# Mutating a minibinder against a DUF3850 protein

The target was a DUF3850 domain-containing protein from Enterococcaceae.

Target sequence: MKDIRYKNQRIVHDLKIDPRYFRDLELGSKTFEVRKDDRPFRINDMLLLQSFDVKNQEYTGSTVFASVVGIFGRADHEKDYVKEGYVILSIEIIKTRYVMD

Starting binder sequence: MSEADEQYIVQKGDDDDGGALSLTPNDDRTLEKMVEALRAAGKSEKNIEEFKKEFKKIKKKEKDPLDAFVELLIAFFKILRKPN

Predicted complex (target, then binder):
């Protein structure tokens, strides 16, 4: 286990999101992220979700800073409901930054 | 205790073994730490000067420490993503 935190420090995970999902997060209709479990996500870590326009290959500037408040998909009884190698992260939004287009 | 007093771990590279940067939004040494991390990540002095300019703009513009911190993280990761 690669754990660089001997204290209760919060990792900031920098992640891209589709602009449509940013809007859903900002409005509160989406309160979760489905992500490849390719790093040690932990409850109380932070997500820096940066809106990324795949068509133009650029960041829009819109951003969500959120805490991880739940993780689903790692327990044996959960694995059949989530694609192998993925988890569902429950999030609480702390700050949003919206860039008007 | 506010989120601006919390300690946040920021990774400097693509690999989670690439080292870690511990930041507190209210810490007045944040610029020094971020610049050191950019140098350790192999960023050019040109890119580091670009970051320093953006840091100054953010600190002048954003009075709320957590708002400023989020802006600083965006700027930091932008420089990390640059090829040189």
């Amino acid at each position: 286990m690669k754990d660089i935190r001997y204290k209760n420090q919060r990792i900031v995970h920098d992640l891209k999101i589709d602009p449509r999902y940013f809007r859903d997060l900002e409005l509160g209709s989406k309160t979760f992220e489905v992500r490849k479990d390719d790093r040690p996500f932990r409850i109380n870590d932070m997500l820096l979700l940066q809106s990324f326009d795949v068509k133009n290959q650029e960041y829009t500037g819109s951003t969500v800073f959120a805490s991880v408040v739940g993780i689903f998909g790692r327990a044996d009884h959960e694995k059949d409901y989530v694609k192998e190698g993925y988890v569902i992260l429950s999030i609480e939004i702390i700050k949003t930054r919206y860039v008007m287009d | 205790m506010s989120e601006a007093d919390e300690q946040y771990i920021v990774q400097k590279g693509d690999d989670d073994d690439g080292g870690a940067l511990s930041l507190t939004p209210n810490d007045d040494r944040t610029l020094e730490k971020m610049v050191e991390a950019l140098r350790a990540a192999g960023k050019s002095e040109k890119n580091i000067e670009e970051f320093k300019k953006e840091f100054k703009k953010i600190k002048k513009k954003e009075k709320d420490p957590l708002d400023a911190f989020v802006e600083l993280l965006i700027a930091f990761f932008k420089i990390l993503r640059k090829p040189n």

All structures and binding outcomes here are computed predictions, and none was checked by experiment.

## Round 1: I9F

I9F, in the binder's first strand, was predicted to be neutral and was not kept. Ile9 had rested against target Gln9 and Ile11, with its backbone hydrogen-bonded to target Arg10 and Val12, as neighboring strands pair in a sheet. With the larger phenylalanine, the binder shifted and position 9 lost its hold. Binder Leu73 met target Phe65, which may have compensated.

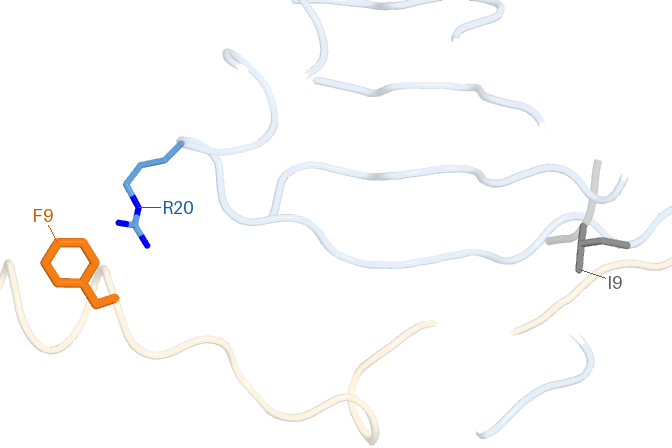
I9F with target Arg20, the old binder overlaid on the new pose (old side chain gray, new orange, target residues blue). These views use one predicted model apiece and draw its polar contacts as dashes; the text goes by what most predictions agree on, which may be fewer bonds.

## Round 2: L73I

With L73I, in the third helix, the binder was predicted to bind more weakly. Leu73 had grazed target Val12, Leu48 and Phe65, whereas isoleucine brushed only Leu48. Binder Ile74 also traded target Arg97 for Leu48. Branching next to the backbone may have suited this helical position less well.

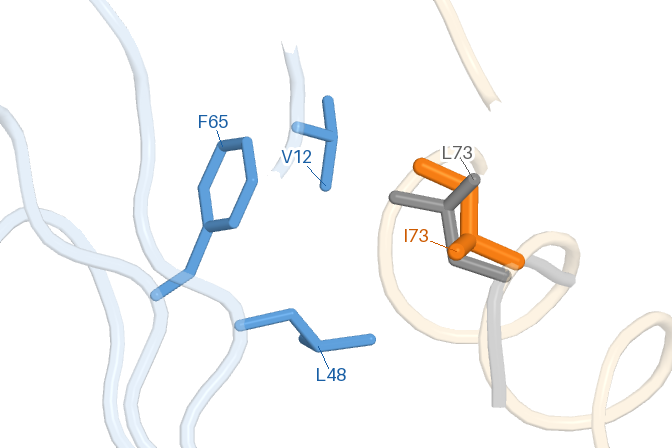
L73I with target Val12, Leu48 and Phe65.

## Round 3: E6V, Q7L and Y8I

Together, E6V, Q7L and Y8I were computed to be unfavorable. The binder's first strand slipped, so that Leu7 took over Ile9's backbone bonds to target Arg10 and Val12. Binder Tyr8 had covered target Arg10, Val12, Met46 and Phe65, but Ile8 only skimmed the surface. Binder Val6 reached Val12 and Met46 instead, perhaps a poor substitute for a broad aromatic ring.

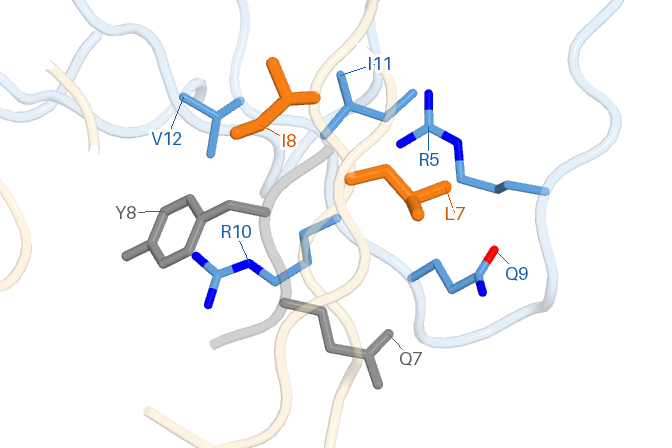
Q7L and Y8I with target Gln9, Arg10, Ile11 and Val12, the old binder overlaid on the new pose.

## Round 4: E3Y, I9V and R81N

The combination of E3Y, I9V and R81N was predicted to bind more tightly and became the best design so far. In a binder loop, Glu3 had formed a salt bridge with target Arg10. Tyr3 lay against that arginine and also target Met46, Ser67 and Ile94, plausibly burying more surface.

Binder Val9 preserved the strand pairing and added target Tyr6. In the third helix, Asn81 replaced a salt bridge to target Asp14 with a hydrogen bond and let go of target Tyr59. No mutation was tested alone, so the credit belongs to the set.

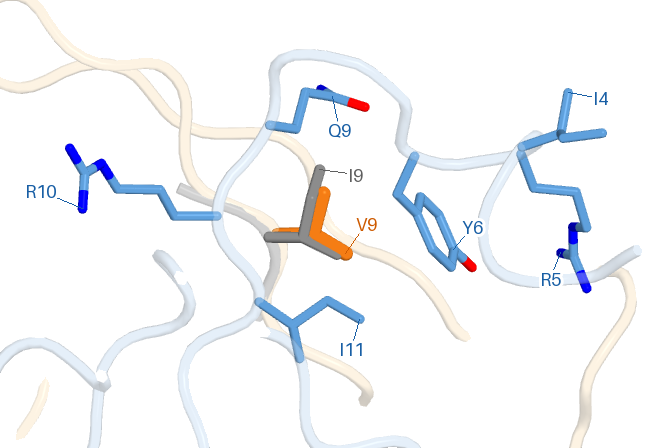
I9V with target Tyr6, Gln9, Arg10 and Ile11.

## Round 5: L66R

Added to that new design, L66R was predicted to be highly damaging. Leu66, in the third helix, had leaned on target Lys95, while arginine found no lasting partner. Binder Tyr3 also lost target Arg10, Met46 and Ser67. Lysine offers a greasy stem but a positive tip, so charge repulsion may have contributed.

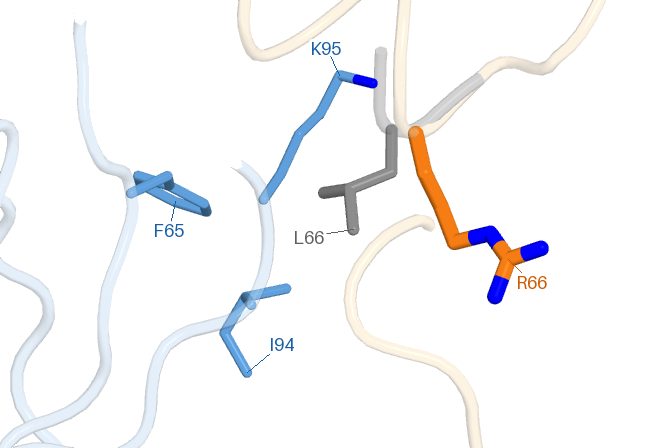
L66R with target Phe65, Ile94 and Lys95.

## Round 6: D67E, V70D and I74L

The third-helix mutations D67E, V70D and I74L were computed to be strongly unfavorable. The binder could no longer be placed reliably on the target. Previously, its Asp67 had paired with target Lys95, Val70 had touched target Phe65 and Lys95, and Ile74 had met target Leu48 and Thr63. Burying a charge at position 70 is a plausible cause, though it was not isolated.

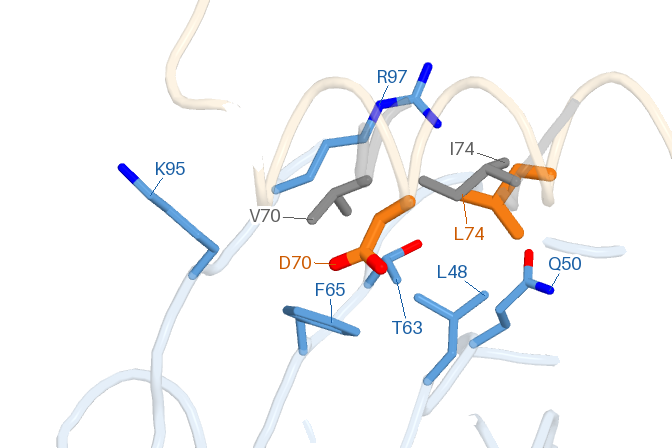
V70D and I74L overlaid on the earlier pose, with target Leu48, Thr63, Phe65 and Lys95.

## Round 7: Y3W, V9P and D17G

Much weaker binding was predicted for Y3W, V9P and D17G. The binder adopted a different pose, and positions 3 and 9 lost their contacts. Loop position 17 had no stable partner before or after. Proline lacks the backbone hydrogen needed for full strand pairing, which could explain the change, but so might the bulkier tryptophan.

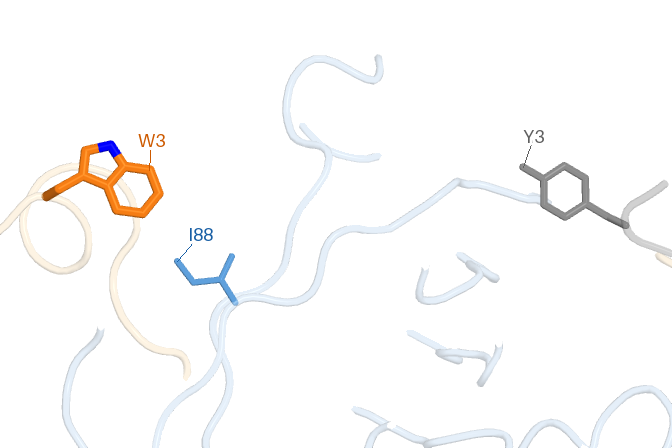
Y3W with target Ile88, the old binder overlaid on the new pose.

## Round 8: Q7E, L66W and N81K

Q7E, L66W and N81K were predicted to be severely deleterious as a group. Locally, each looked reasonable: Glu7 hydrogen-bonded to target Gln9, Trp66 lay on target Phe65 and Ile94, and Lys81 formed a salt bridge with target Asp14. However, binder positions 64, 66 and 67 all lost interactions with target Lys95, and binder Tyr8 left Phe65. Those losses may have outweighed the gains.

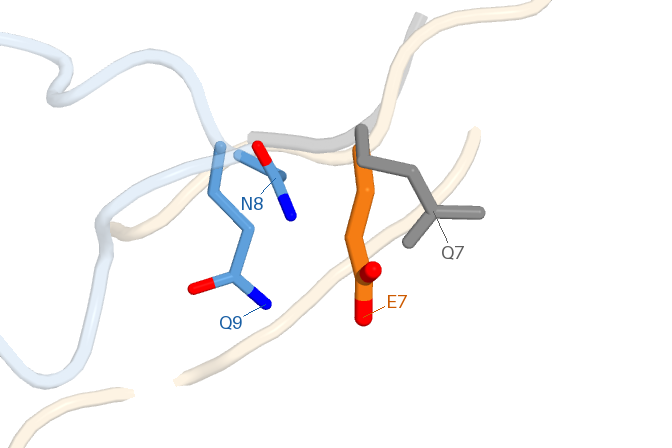
Q7E with target Asn8 and Gln9.

## Round 9: L73K

On its own, L73K was computed to be very unfavorable. Leu73 had sat against target Val12, while lysine reached for a salt bridge with target Asp14 and a hydrogen bond with target Tyr59. The binder shifted, and its Tyr3 lost target Arg10, Met46 and Ser67. Satisfying the new charge apparently came at the expense of the wider fit.

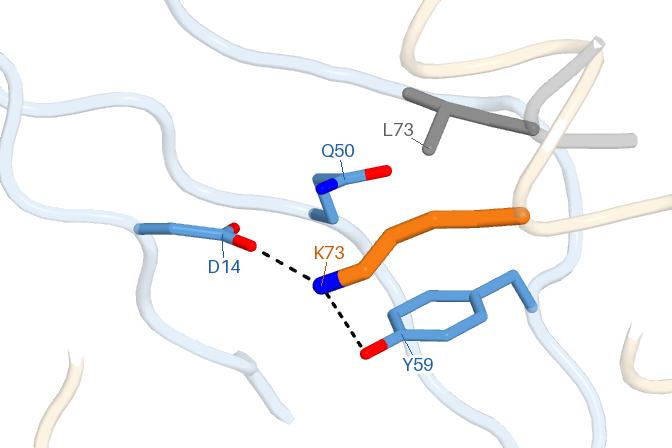
L73K with target Asp14, Gln50 and Tyr59, the old binder overlaid on the new pose.

## Round 10: Q7L, V9L and L73M

The variant carrying Q7L, V9L and L73M was predicted to bind far more weakly. Strand pairing survived, and Met73 still touched target Val12. Binder positions 9 and 20 lost target Tyr6, binder Tyr3 lost target Ser67, and the salt bridge from binder Asp64 to target Lys95 broke. These scattered changes do not clearly explain so large a drop.

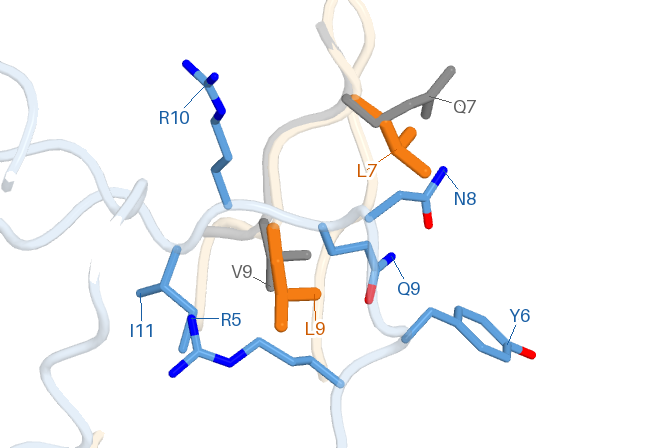
V9L and Q7L with target Tyr6, Gln9, Arg10 and Ile11.

## Round 11: Q7M

Q7M was predicted to be tolerated, with no clear gain, and was not carried forward. Like glutamine, methionine lay against target Gln9 and paired with the backbone of target Arg10. This strand position seemed to depend more on its backbone than on a polar side chain.

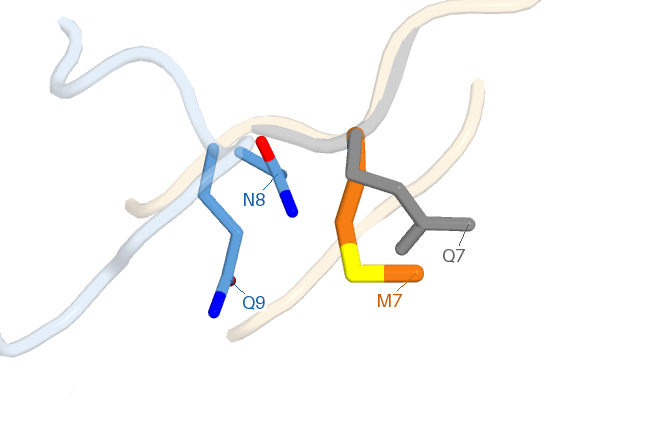
Q7M with target Asn8 and Gln9.

## Round 12: D16E, D64Q and L66V

D16E, D64Q and L66V together were predicted to be very damaging. Loop position 16 had no persistent target contact in either form. Gln64 lacked the charge that had tied Asp64 to target Lys95, and the shorter Val66 no longer reached that lysine. As in rounds 5 and 8, a poor result accompanied a looser grip on Lys95.

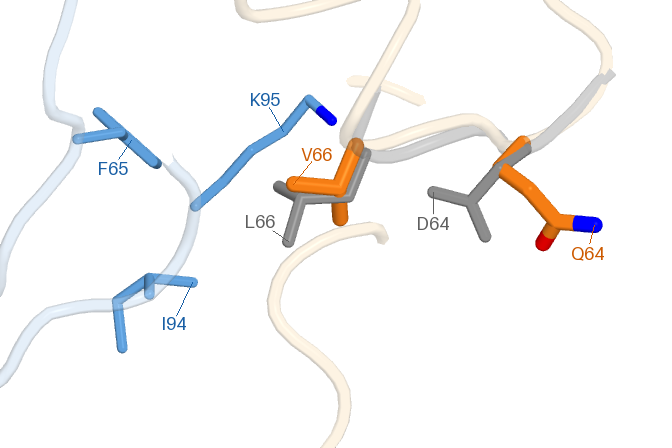
L66V and D64Q with target Phe65, Ile94 and Lys95.

## Round 13: Q7R, L73N and I74T

The computed effect of Q7R, L73N and I74T was sharply unfavorable. No trustworthy bound arrangement emerged. Binder Leu73 and Ile74 had covered target Val12, Leu48 and Thr63, so smaller, polar replacements may have suited this largely hydrophobic patch poorly. A contribution from Arg7 in the binder's strand cannot be excluded.

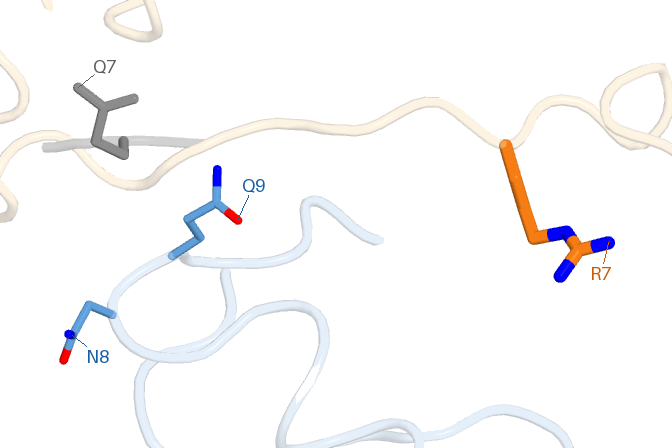
Q7R overlaid on the earlier pose, with target Asn8 and Gln9.

## Round 14: S22M

S22M, in the second strand, was predicted to be beneficial and joined the best design so far. Serine's hydrogen bond to target Gln9 gave way to contact with target Tyr6, whose ring is a good partner for flexible, nonpolar methionine. A binder loop also engaged: Lys12 settled against target Tyr6 and Ile11, and the Gly13 backbone hydrogen-bonded to target Arg5. These gains apparently outweighed some lost packing at target Val12 and Leu48.

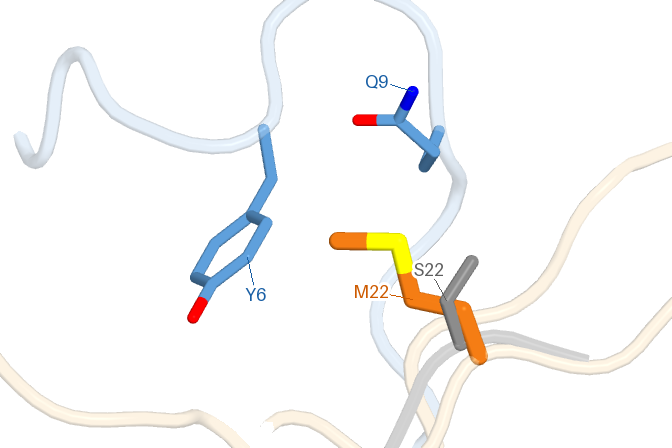
S22M with target Tyr6 and Gln9.

## Round 15: D67E

Weaker binding was predicted when D67E was added. The longer glutamate kept both the packing and the salt bridge with target Lys95, so local contacts do not explain the result. Farther away, binder Lys12 and Gly13 lost the contacts gained in round 14, while packing at target Val12 and Leu48 returned.

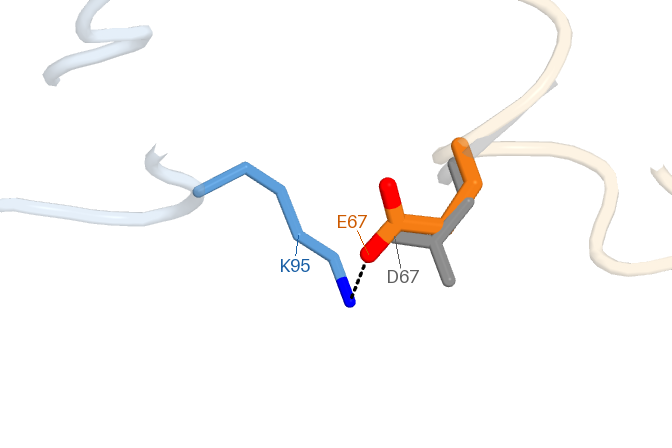
D67E with target Lys95.

## Round 16: A20L

The loop mutation A20L was predicted to be deleterious. Ala20 had nestled against target Tyr6, but leucine made no consistent contact, perhaps because it was too large for the space. Binder Lys12 and Gly13 again lost their round 14 contacts.

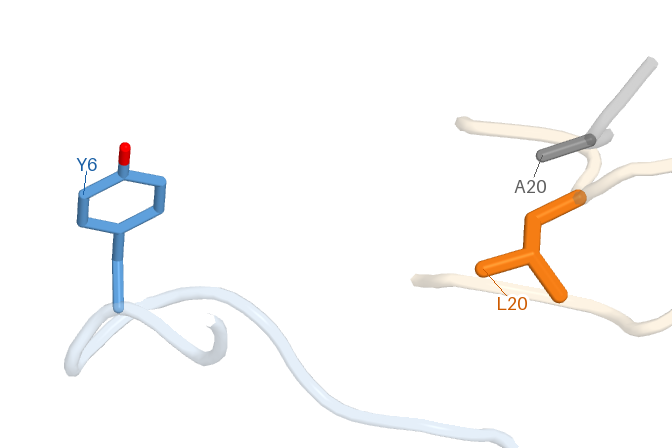
A20L with target Tyr6.

## The resulting design

The best design overall carried E3Y, I9V, S22M and R81N. It was predicted to bind more tightly than the start, with a confidently modelled interface.

Final sequence: MSYADEQYVVQKGDDDDGGALMLTPNDDRTLEKMVEALRAAGKSEKNIEEFKKEFKKIKKKEKDPLDAFVELLIAFFKILNKPN

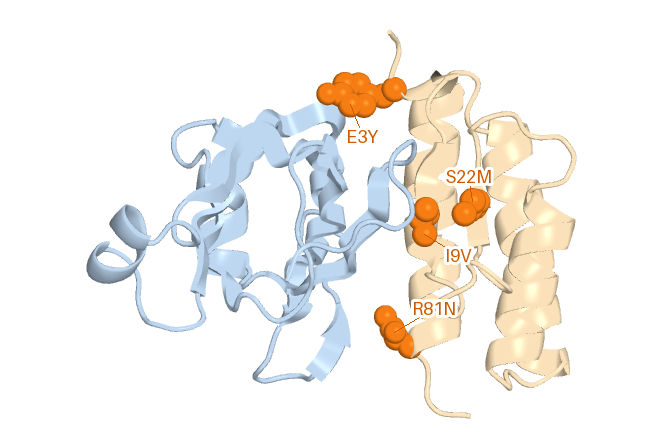
The final complex, with the target pale blue, the binder pale orange and the mutated side chains as orange spheres.

## What this target wants from a binder

The predictions favor a binder strand whose positions 7 and 9 pair with the backbone of target Arg10 and Val12. Position 7 accepted glutamine or methionine. The best design had valine at 9 and tyrosines at 3 and 8 over target Arg10 and Met46, although those choices were never isolated.

Along the third helix, they favor nonpolar side chains at 70, 73, 74 and 77, facing the patch around target Leu48 and Phe65. Beside these, binder Asp64, Leu66 and Asp67 held target Lys95, binder Glu71 paired with target Arg97, and binder Asn81 hydrogen-bonded to target Asp14. Around target Tyr6, they favor methionine at binder position 22 and a small residue at 20.

The predictions argue against positive charge at 66 or 73 and, less directly, against polar residues at 70 or 74 and proline in the pairing strand. Even conservative swaps such as L73I and D67E carried a predicted cost, and a new salt bridge did not rescue designs that lost contacts elsewhere.